Editing a minibinder against a flatworm transducin beta-like protein

The target, a transducin beta-like protein from Platyhelminthes, or possibly one domain of it: MFCVSPLFSASFDSTVRLWDVETGQCRRILSRHTEPVYSVAFSPDGRLLATGSFDQCVHIWNVDSGNLINSYQGTGGIFEVCWNSRGDKVGASASDGSVVVLDLRR

The starting binder, 85 residues long: QRRLSARARAEWEAYRRAQEGLRVGSERPVHLNDGSVLTATVERIDDRIYLRLADGTRIRERRAEPSDPSGDSPRVAYAATVDDQ

Predicted structure:
């Protein structure tokens, strides 16, 4: 039985872990956030990952390489991240009521 | 009861407070990373709050349940890289 969903985790420990379905091994640990990660979302094509954390940051990662692609410093803890259908924008909502859109083509 | 840091609980409560009074048709400012500000309209509320910008972009917000601040706390989840062989 295969889990078909893209890999992600969100936890109180500020890391995001990517797991390989075939081996059950932790393939990557994404360690840039300094506070718990509340939301993660894969882009529609599965190539990018957005992560949002209590540290007020949104990070964008390349799933295959684990490299950090982009970052945004917000003003409140990030509770939700989401992608538009084209995968070129990330929306984020924060504890102070702010909502931001990151346009990744810029 | 589950243990949350005082900061995490405070951030959750602030998030819940920021969502009080939102209804379908409510408007909210949305900031782009170039510094500009757009208006989003709440178009639907169910297990999330769904916002729509004038250019058709949709954003969802996690809905903060009033009675369980720990219910929207992150969970450790396993995800897999799928090889479509």
């Amino acid at each position: 039985m295969f889990c078909v969903s893209p890999l992600f985790s969100a936890s109180f420990d500020s890391t995001v872990r990517l797991w390989d379905v075939e081996t059950g091994q932790c393939r990557r640990i994404l360690s840039r956030h300094t506070e718990p990660v509340y939301s993660v979302a894969f882009s529609p094509d599965g190539r990018l990952l957005a992560t949002g954390s209590f540290d007020q940051c949104v990070h964008i990662w390349n799933v295959d390489s684990g490299n950090l692609i982009n970052s945004y410093q917000g003003t409140g803890g990030i509770f939700e991240v989401c992608w538009n259908s084209r995968g070129d924008k990330v929306g984020a909502s924060a504890s102070d009521g702010s909502v931001v859109v990151l346009d990744l083509r810029r | 009861q589950r243990r949350l840091s005082a900061r995490a609980r405070a951030e959750w409560e602030a998030y819940r407070r920021a969502q009080e009074g939102l209804r379908v048709g409510s408007e909210r400012p949305v900031h782009l990373n170039d510094g500009s500000v757009l208006t989003a309209t709440v178009e639907r509320i169910d297990d999330r709050i769904y916002l729509r910008l004038a250019d058709g972009t949709r954003i969802r917000e996690r809905r903060a349940e009033p009675s369980d601040p720990s219910g929207d706390s992150p969970r450790v989840a396993y995800a897999a890289t799928v090889d479509d062989q």

The target's site combines loops carrying Glu35, Phe54 and Ser95 with strands carrying Tyr38, Phe79, Glu80, Cys82, Ser93, Val99 and Val101. The binder's first helix lies against target Phe54, Phe79 and Ser95, its first strand pairs with the backbone of target Val99 and Val101, and its fourth strand crosses target Glu80, Cys82 and Ser93.

All structures and binding changes here are computed predictions, not measurements. Each mutant is made from, and compared with, the best design so far, called the incumbent. Edited residues always belong to the binder.

Problem 1. Arg60, in the fourth strand, forms a salt bridge with target Glu80 and rests on Cys82, while Gln19 and Ala77 have no steady contact. What does Q19R/R60Y/A77G do?

Solution. It is predicted to impair binding. The pose shifts, Tyr60 finds no lasting partner, and Arg19 takes up a bridge to target Glu80. Replacing the charge pair apparently does not suffice, though no edit can be singled out.

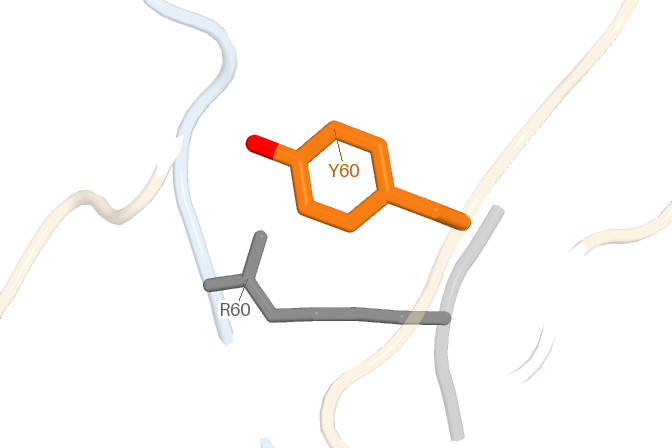
R60Y, with the old binder laid onto the new pose and no target residue near enough to draw; close-ups show old side chains gray, new ones orange and target residues blue. The close-ups each come from a single predicted structure, whose polar contacts are dashed; some don't hold up in repeat predictions, and the text doesn't count them.

Problem 2. Beside Arg60, with its bridge to target Glu80, Glu61 lies against target Ser93. How does R60M/E61A fare?

Solution. This mutant comes out behind in the prediction. Met60 only grazes target Cys82, Ala61 makes glancing contacts, and the binder moves. The fourth strand probably gives up both charge pairing and close packing.

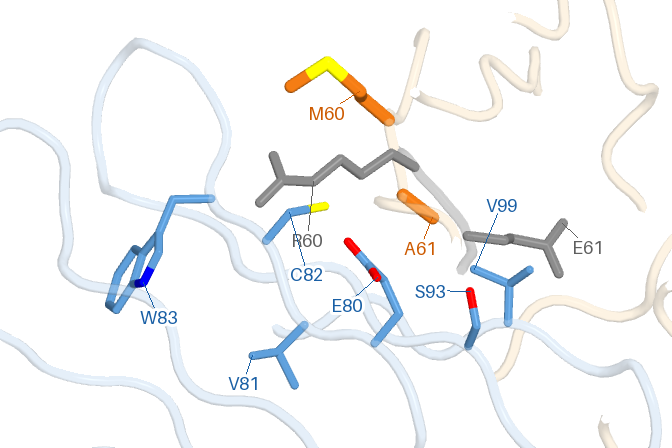
R60M/E61A among target Glu80, Cys82, Ser93 and Val99.

Problem 3. Arg28, in the first strand, hydrogen-bonds to the backbone of target Gly97. Thr81, in the second helix, brushes target Trp19, Val21 and Arg27. What follows from R28I/T81A?

Solution. Binding is predicted to be greatly impaired. Isoleucine has no side-chain donor for target Gly97, and in the shifted pose binder Tyr15 also loses its hydrogen bond to target Ser93. These losses may add up.

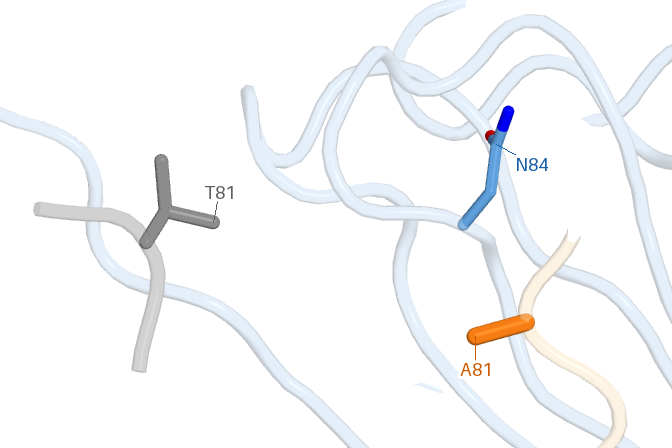
T81A near target Asn84, with the old binder laid onto the new pose.

Problem 4. Glu61 sits on target Ser93, and Pro74, in a loop, on target Ala10 and Tyr38. Where does E61W/P74R land?

Solution. It lands behind in the prediction. Trp61 spreads across target Cys82, Gly91, Ala92, Ser93 and Val99, but Arg74 holds nothing, and binder Arg7 and Glu11 come off target Phe54. The bulky ring may gain local packing at the first helix's expense.

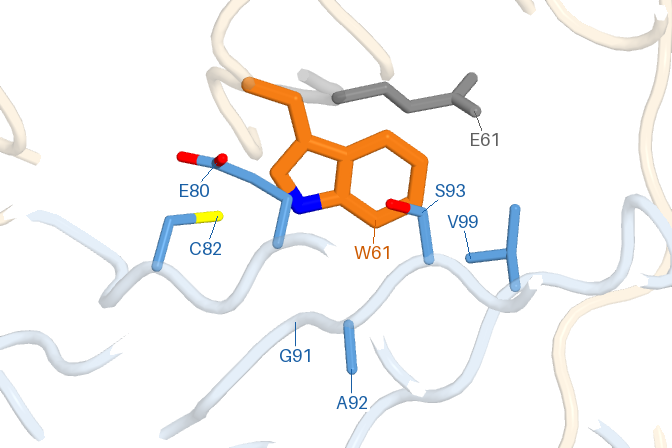
E61W beside target Cys82, Gly91, Ala92, Ser93 and Val99.

Problem 5. His31 pairs through its backbone with target Val99 and Val101, Ala79 does so with target Trp19, and Val82 has no regular partner. What about H31V/A79L/V82N?

Solution. The edits are predicted to impair binding. Val31 keeps the strand pairing, which uses only main-chain atoms, but Leu79 loses touch and Asn82 hardly reaches target Val4. Displacement of the second helix is a possible cause.

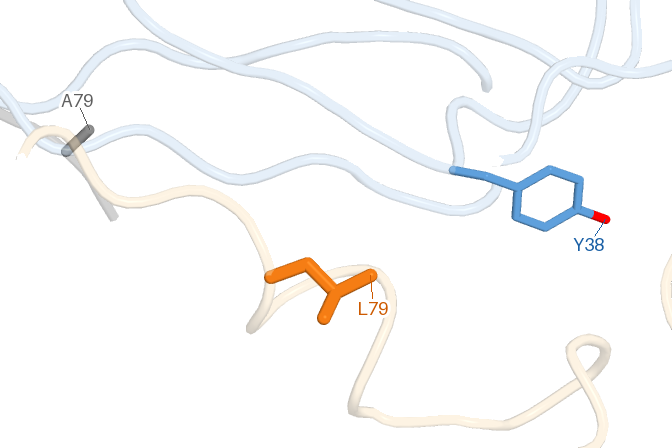
A79L near target Tyr38, with the old binder laid onto the new pose.

Problem 6. Glu61 contacts target Ser93, while Arg62, in the following loop, bridges to target Glu80 and hydrogen-bonds to the Tyr38 backbone. What does E61D/R62Q do?

Solution. The mutant falls far behind in the prediction and cannot be placed reliably. Glutamine cannot form a salt bridge and aspartate has less reach than glutamate, so either edit could be responsible.

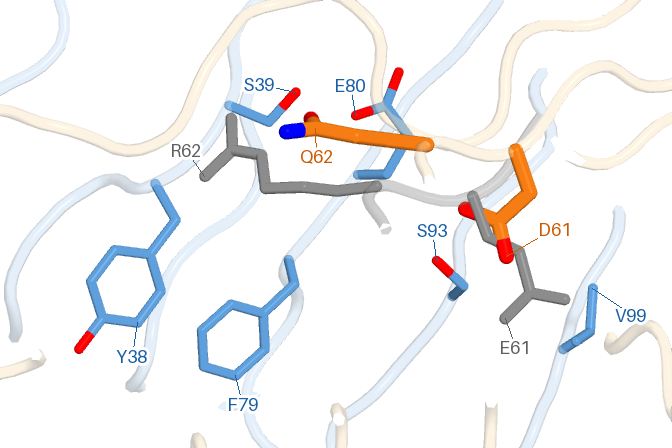
E61D/R62Q laid onto the earlier pose, near target Tyr38, Phe79, Glu80 and Ser93.

Problem 7. Leu32, in the first strand, skims target Val101, and Ala80, in the second helix, skims target Cys3, Trp19 and Val21. How does L32V/A80F compare?

Solution. Impaired binding is predicted. Phe80 settles on target Phe8 and its neighbours gain contacts, while Val32 remains loose against target Val101. The contacts do not explain the decline.

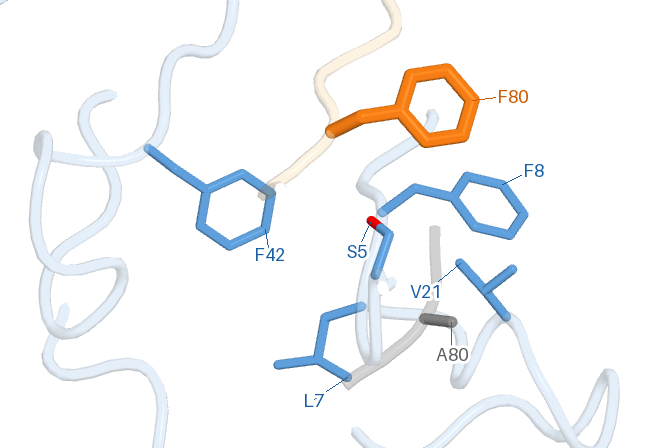
A80F near target Leu7, Phe8 and Phe42, with the old binder laid onto the new pose.

Problem 8. Glu11, in the first helix, lies on target Phe54 and Phe79 and hydrogen-bonds to Ser95. Pro29 grazes target Val99, and Ala79 bonds to the target Trp19 backbone. What comes of E11Q/P29K/A79L?

Solution. It comes out behind in the prediction. Gln11 keeps target Ser95 but leaves both rings, and binder Arg7 loses its bridge to target Glu35. Lys29 gains a backbone bond to target Val99 and Leu79 reaches target Phe42, but these seem not to offset a looser first helix.

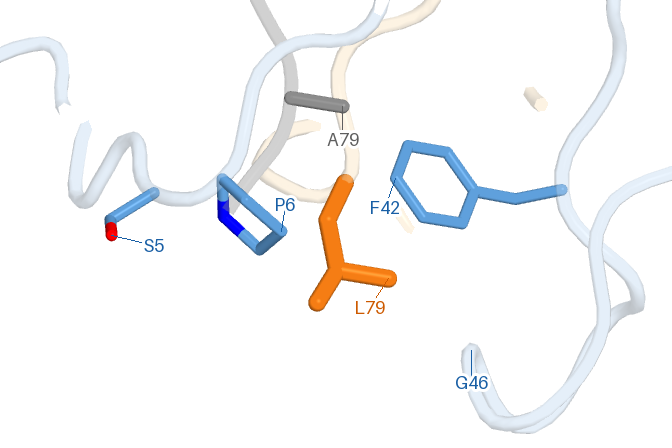
A79L near target Pro6, Phe42 and Gly46, with the old binder laid onto the new pose.

Problem 9. Tyr15, in the first helix, nestles against target Phe79, Ala94 and Ser95 and hydrogen-bonds to Ser93. Loop residues Leu4 and Ala77 make no steady contact. What does L4E/Y15F/A77F do?

Solution. It is predicted to impair binding severely. Phe15 keeps most of the packing but lacks the hydroxyl for target Ser93, and the helix loses contact with target Phe54. Glu4 stays free and Phe77 meets target Pro6. The missing hydroxyl is a plausible cause, though not an isolated one.

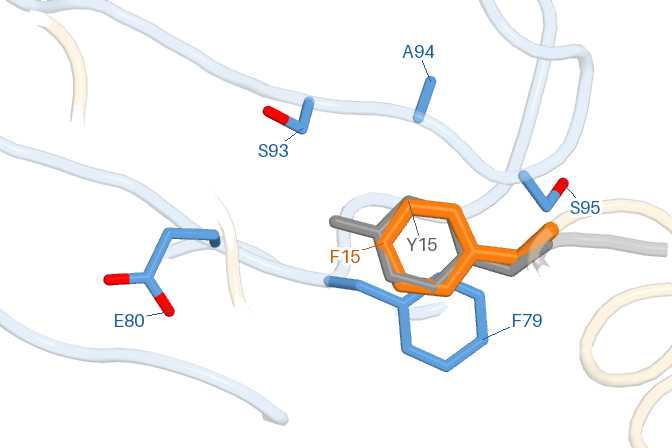
Y15F beside target Phe79, Ser93, Ala94 and Ser95.

Problem 10. Arg28 bonds to the target Gly97 backbone, Arg58 just reaches target Cys82, and Glu61 rests on target Ser93. How does R28W/R58E/E61K fare?

Solution. It trails far behind in the prediction, with no trustworthy pose to inspect. A rigid ring replacing a flexible donor, or the charge reversals in the fourth strand, could account for this.

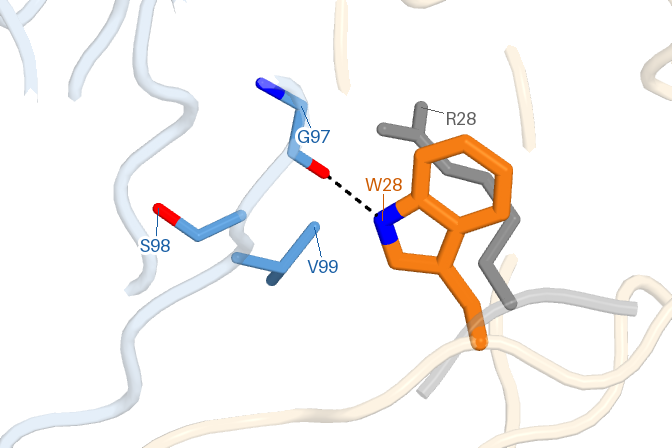
R28W near target Gly97, Ser98 and Val99.

Problem 11. Glu11 touches target Phe54, Phe79 and Ser95, Arg28 bonds to target Gly97, and Arg75 has no fixed partner. What happens with E11P/R28K/R75F?

Solution. The mutant is predicted to impair binding. Lys28 preserves its bond and Phe75 finds target Tyr38, but Pro11 keeps only the rings and loses target Ser95. Proline may also distort the helix, which would fit binder Tyr15 losing its bond to target Ser93.

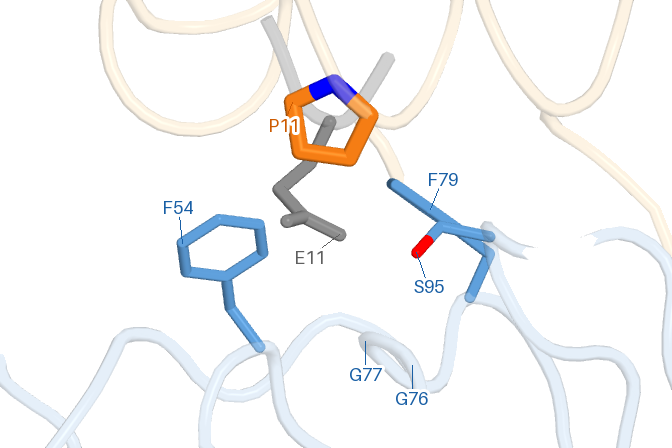
E11P among target Phe54, Gly77, Phe79 and Ser95.

Problem 12. Neither Ser73 nor Ala77, both in a loop, touches the target consistently. What is the effect of S73A/A77K?

Solution. The pair comes out behind in the prediction. Ala73 stays free and Lys77 brushes target Tyr38 and Val40, yet the pose moves and binder Tyr15 loses its bond to target Ser93. The effect is probably indirect.

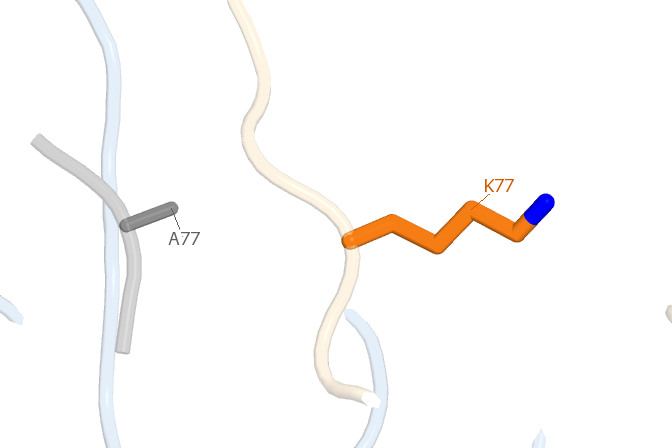
A77K, with the old binder laid onto the new pose and no target residue within drawing range.

Problem 13. Ala8, in the first helix, only grazes target Tyr38 and Phe54, as Leu32 does target Val101. What does A8E/L32M do?

Solution. It is predicted to improve binding and becomes the incumbent. Glu8 hydrogen-bonds to target Tyr38 and lies on Phe54, while Met32 packs against target Val101. Longer side chains appear to close gaps at both places, outweighing losses such as binder Asp55's bridge to target Lys89. Their separate shares are unknown.

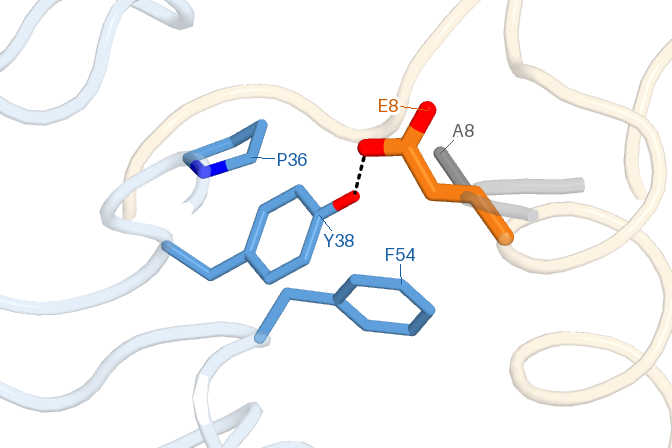
A8E beside target Pro36, Tyr38 and Phe54.

Problem 14. In this incumbent, Arg2 leans on target Phe12, and Glu8 engages target Tyr38 and Phe54. How does R2N/E8S compare?

Solution. The prediction puts it behind. Asn2 loses target Phe12, and Ser8 keeps target Phe54 without the bond to Tyr38. Both replacements are polar but probably too short.

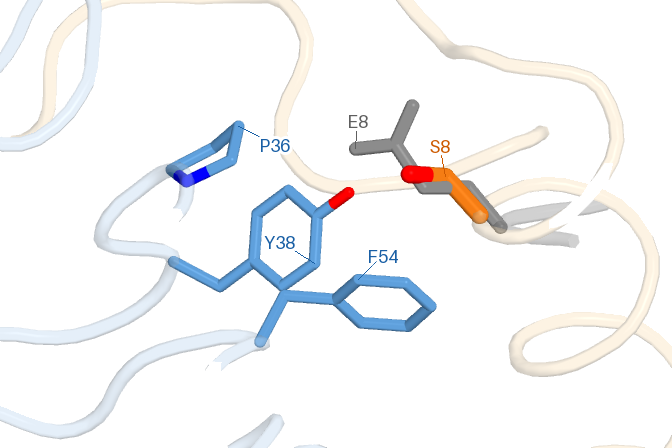
E8S beside target Pro36, Tyr38 and Phe54.

Problem 15. Ala14, in the first helix, skims target Ser95. Arg60 bridges to target Glu80 and touches Cys82, and Ala79 now brushes target Val40 and Ala41. What follows from A14Q/R60Y/A79P?

Solution. This mutant comes out ahead in the prediction and is the new incumbent. Gln14 reaches target Ser95 and Asp96, Tyr60 lies across target Glu80 and Cys82, and Pro79 meets target Phe42. Added packing seems to compensate for the salt bridges that binder residues 48 and 60 lose. R60Y also appeared in Problem 1, so its value may depend on the accompanying edits.

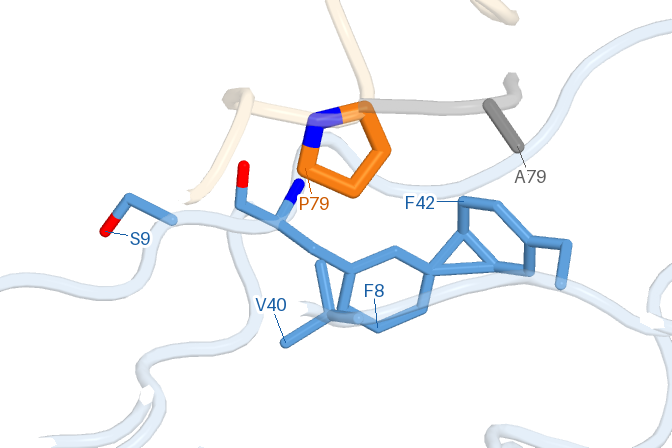
A79P near target Phe8, Val40 and Phe42, with the old binder laid onto the new pose.

Problem 16. Asn33, just past the first strand, bonds to the backbone of target Val101 and Asp103 and touches Leu102. Leu53 grazes target Val101, and Ile59 packs against target Cys82, Gly91 and Val101. What about N33Q/L53R/I59L?

Solution. Binding is predicted to be sharply impaired. Gln33 gains target Tyr72 but drops the Asp103 bond, Arg53 has no stable contact, and Leu59 scarcely reaches target Val101. This largely nonpolar patch seems sensitive to shape as well as charge.

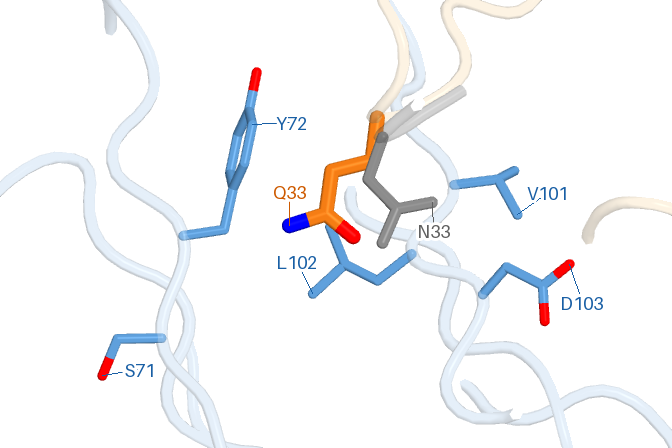
N33Q near target Tyr72, Val101, Leu102 and Asp103.

Problem 17. Arg7, in the first helix, bridges to target Glu35 and rests on Phe54. Tyr60 covers target Glu80 and Cys82, and Glu61 covers target Ser93 and Val99. What does R7H/Y60F/E61K do?

Solution. It comes out far behind in the prediction. His7 keeps target Phe54 without the bridge, Phe60 loosens, and Lys61 turns to target Glu80. Abandoning target Ser93 and Val99 may contribute, alongside the lost charge pair.

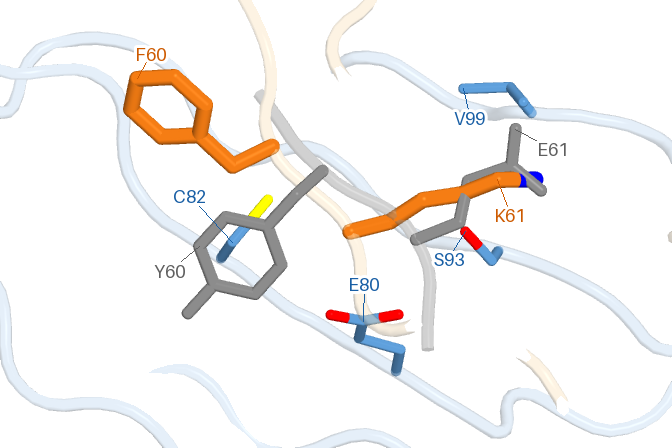
Y60F/E61K among target Glu80, Cys82, Ser93 and Val99.

Problem 18. Glu8 bonds to target Tyr38 and touches Phe54, while Glu61 lies on target Ser93 and Val99. How does E8R/E61K fare?

Solution. The two charge reversals are predicted to impair binding greatly. Arg8 touches target Pro36 and Phe54 but loses Tyr38. Lys61 again moves to target Glu80, and binder Tyr60 loses its packing there, suggesting that the neighbours compete. Every E61K mutant has done much worse, although always with other edits present.

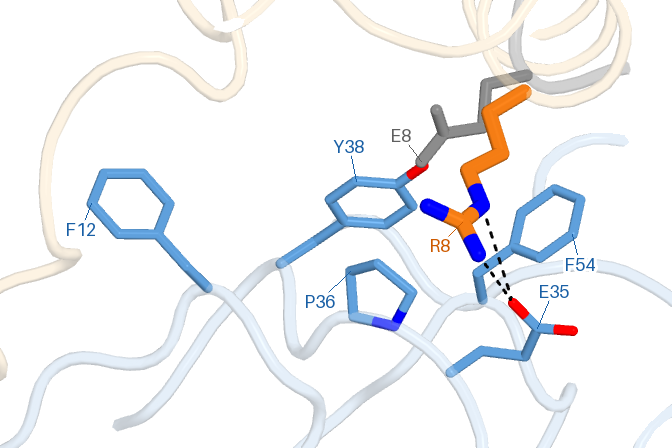
E8R near target Glu35, Pro36, Tyr38 and Phe54.

The best design is the incumbent from Problem 15, carrying A8E/A14Q/L32M/R60Y/A79P. It comes out far ahead of the start in the prediction, with a confidently modelled interface.

Its sequence: QRRLSARERAEWEQYRRAQEGLRVGSERPVHMNDGSVLTATVERIDDRIYLRLADGTRIYERRAEPSDPSGDSPRVAYPATVDDQ

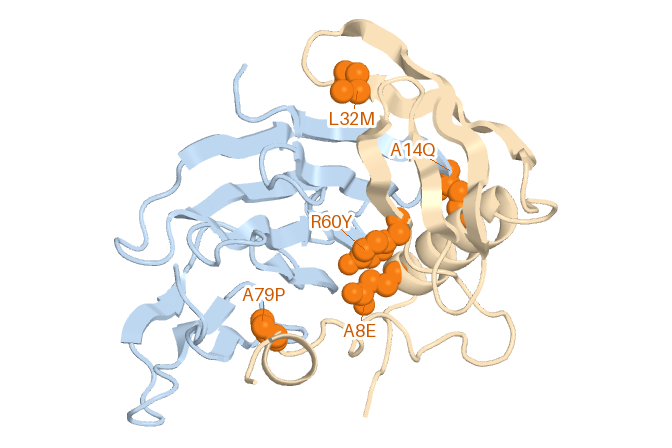
The final complex, with the target pale blue, the binder pale orange and side chains that differ from the start as orange spheres.

Since every mutant combines edits, the lessons for individual positions are inferences. On the binder's first helix, the predictions favor Arg7 opposite target Glu35, Glu8 reaching target Tyr38, Glu11 between target Phe54 and Ser95, the longer Gln14 against target Asp96, and Tyr15 with its ring on target Phe79 and its hydroxyl at Ser93.

Along the strands, they favor backbone pairing with target Val99 and Val101, supported by a flexible donor at binder position 28, nonpolar Met32 and Ile59, and the compact amide of Asn33. Near target Glu80 they favor binder Arg62 for the salt bridge, Tyr60 for packing when accompanied by Gln14 and Pro79, and Glu61 lying toward target Ser93 and Val99.

The predictions disfavor shortening or reversing the charge of binder Glu8, putting lysine at 61, removing Tyr15's hydroxyl, placing proline at 11, and adding peripheral bulk that gains a contact while unsettling the first helix or the paired strands.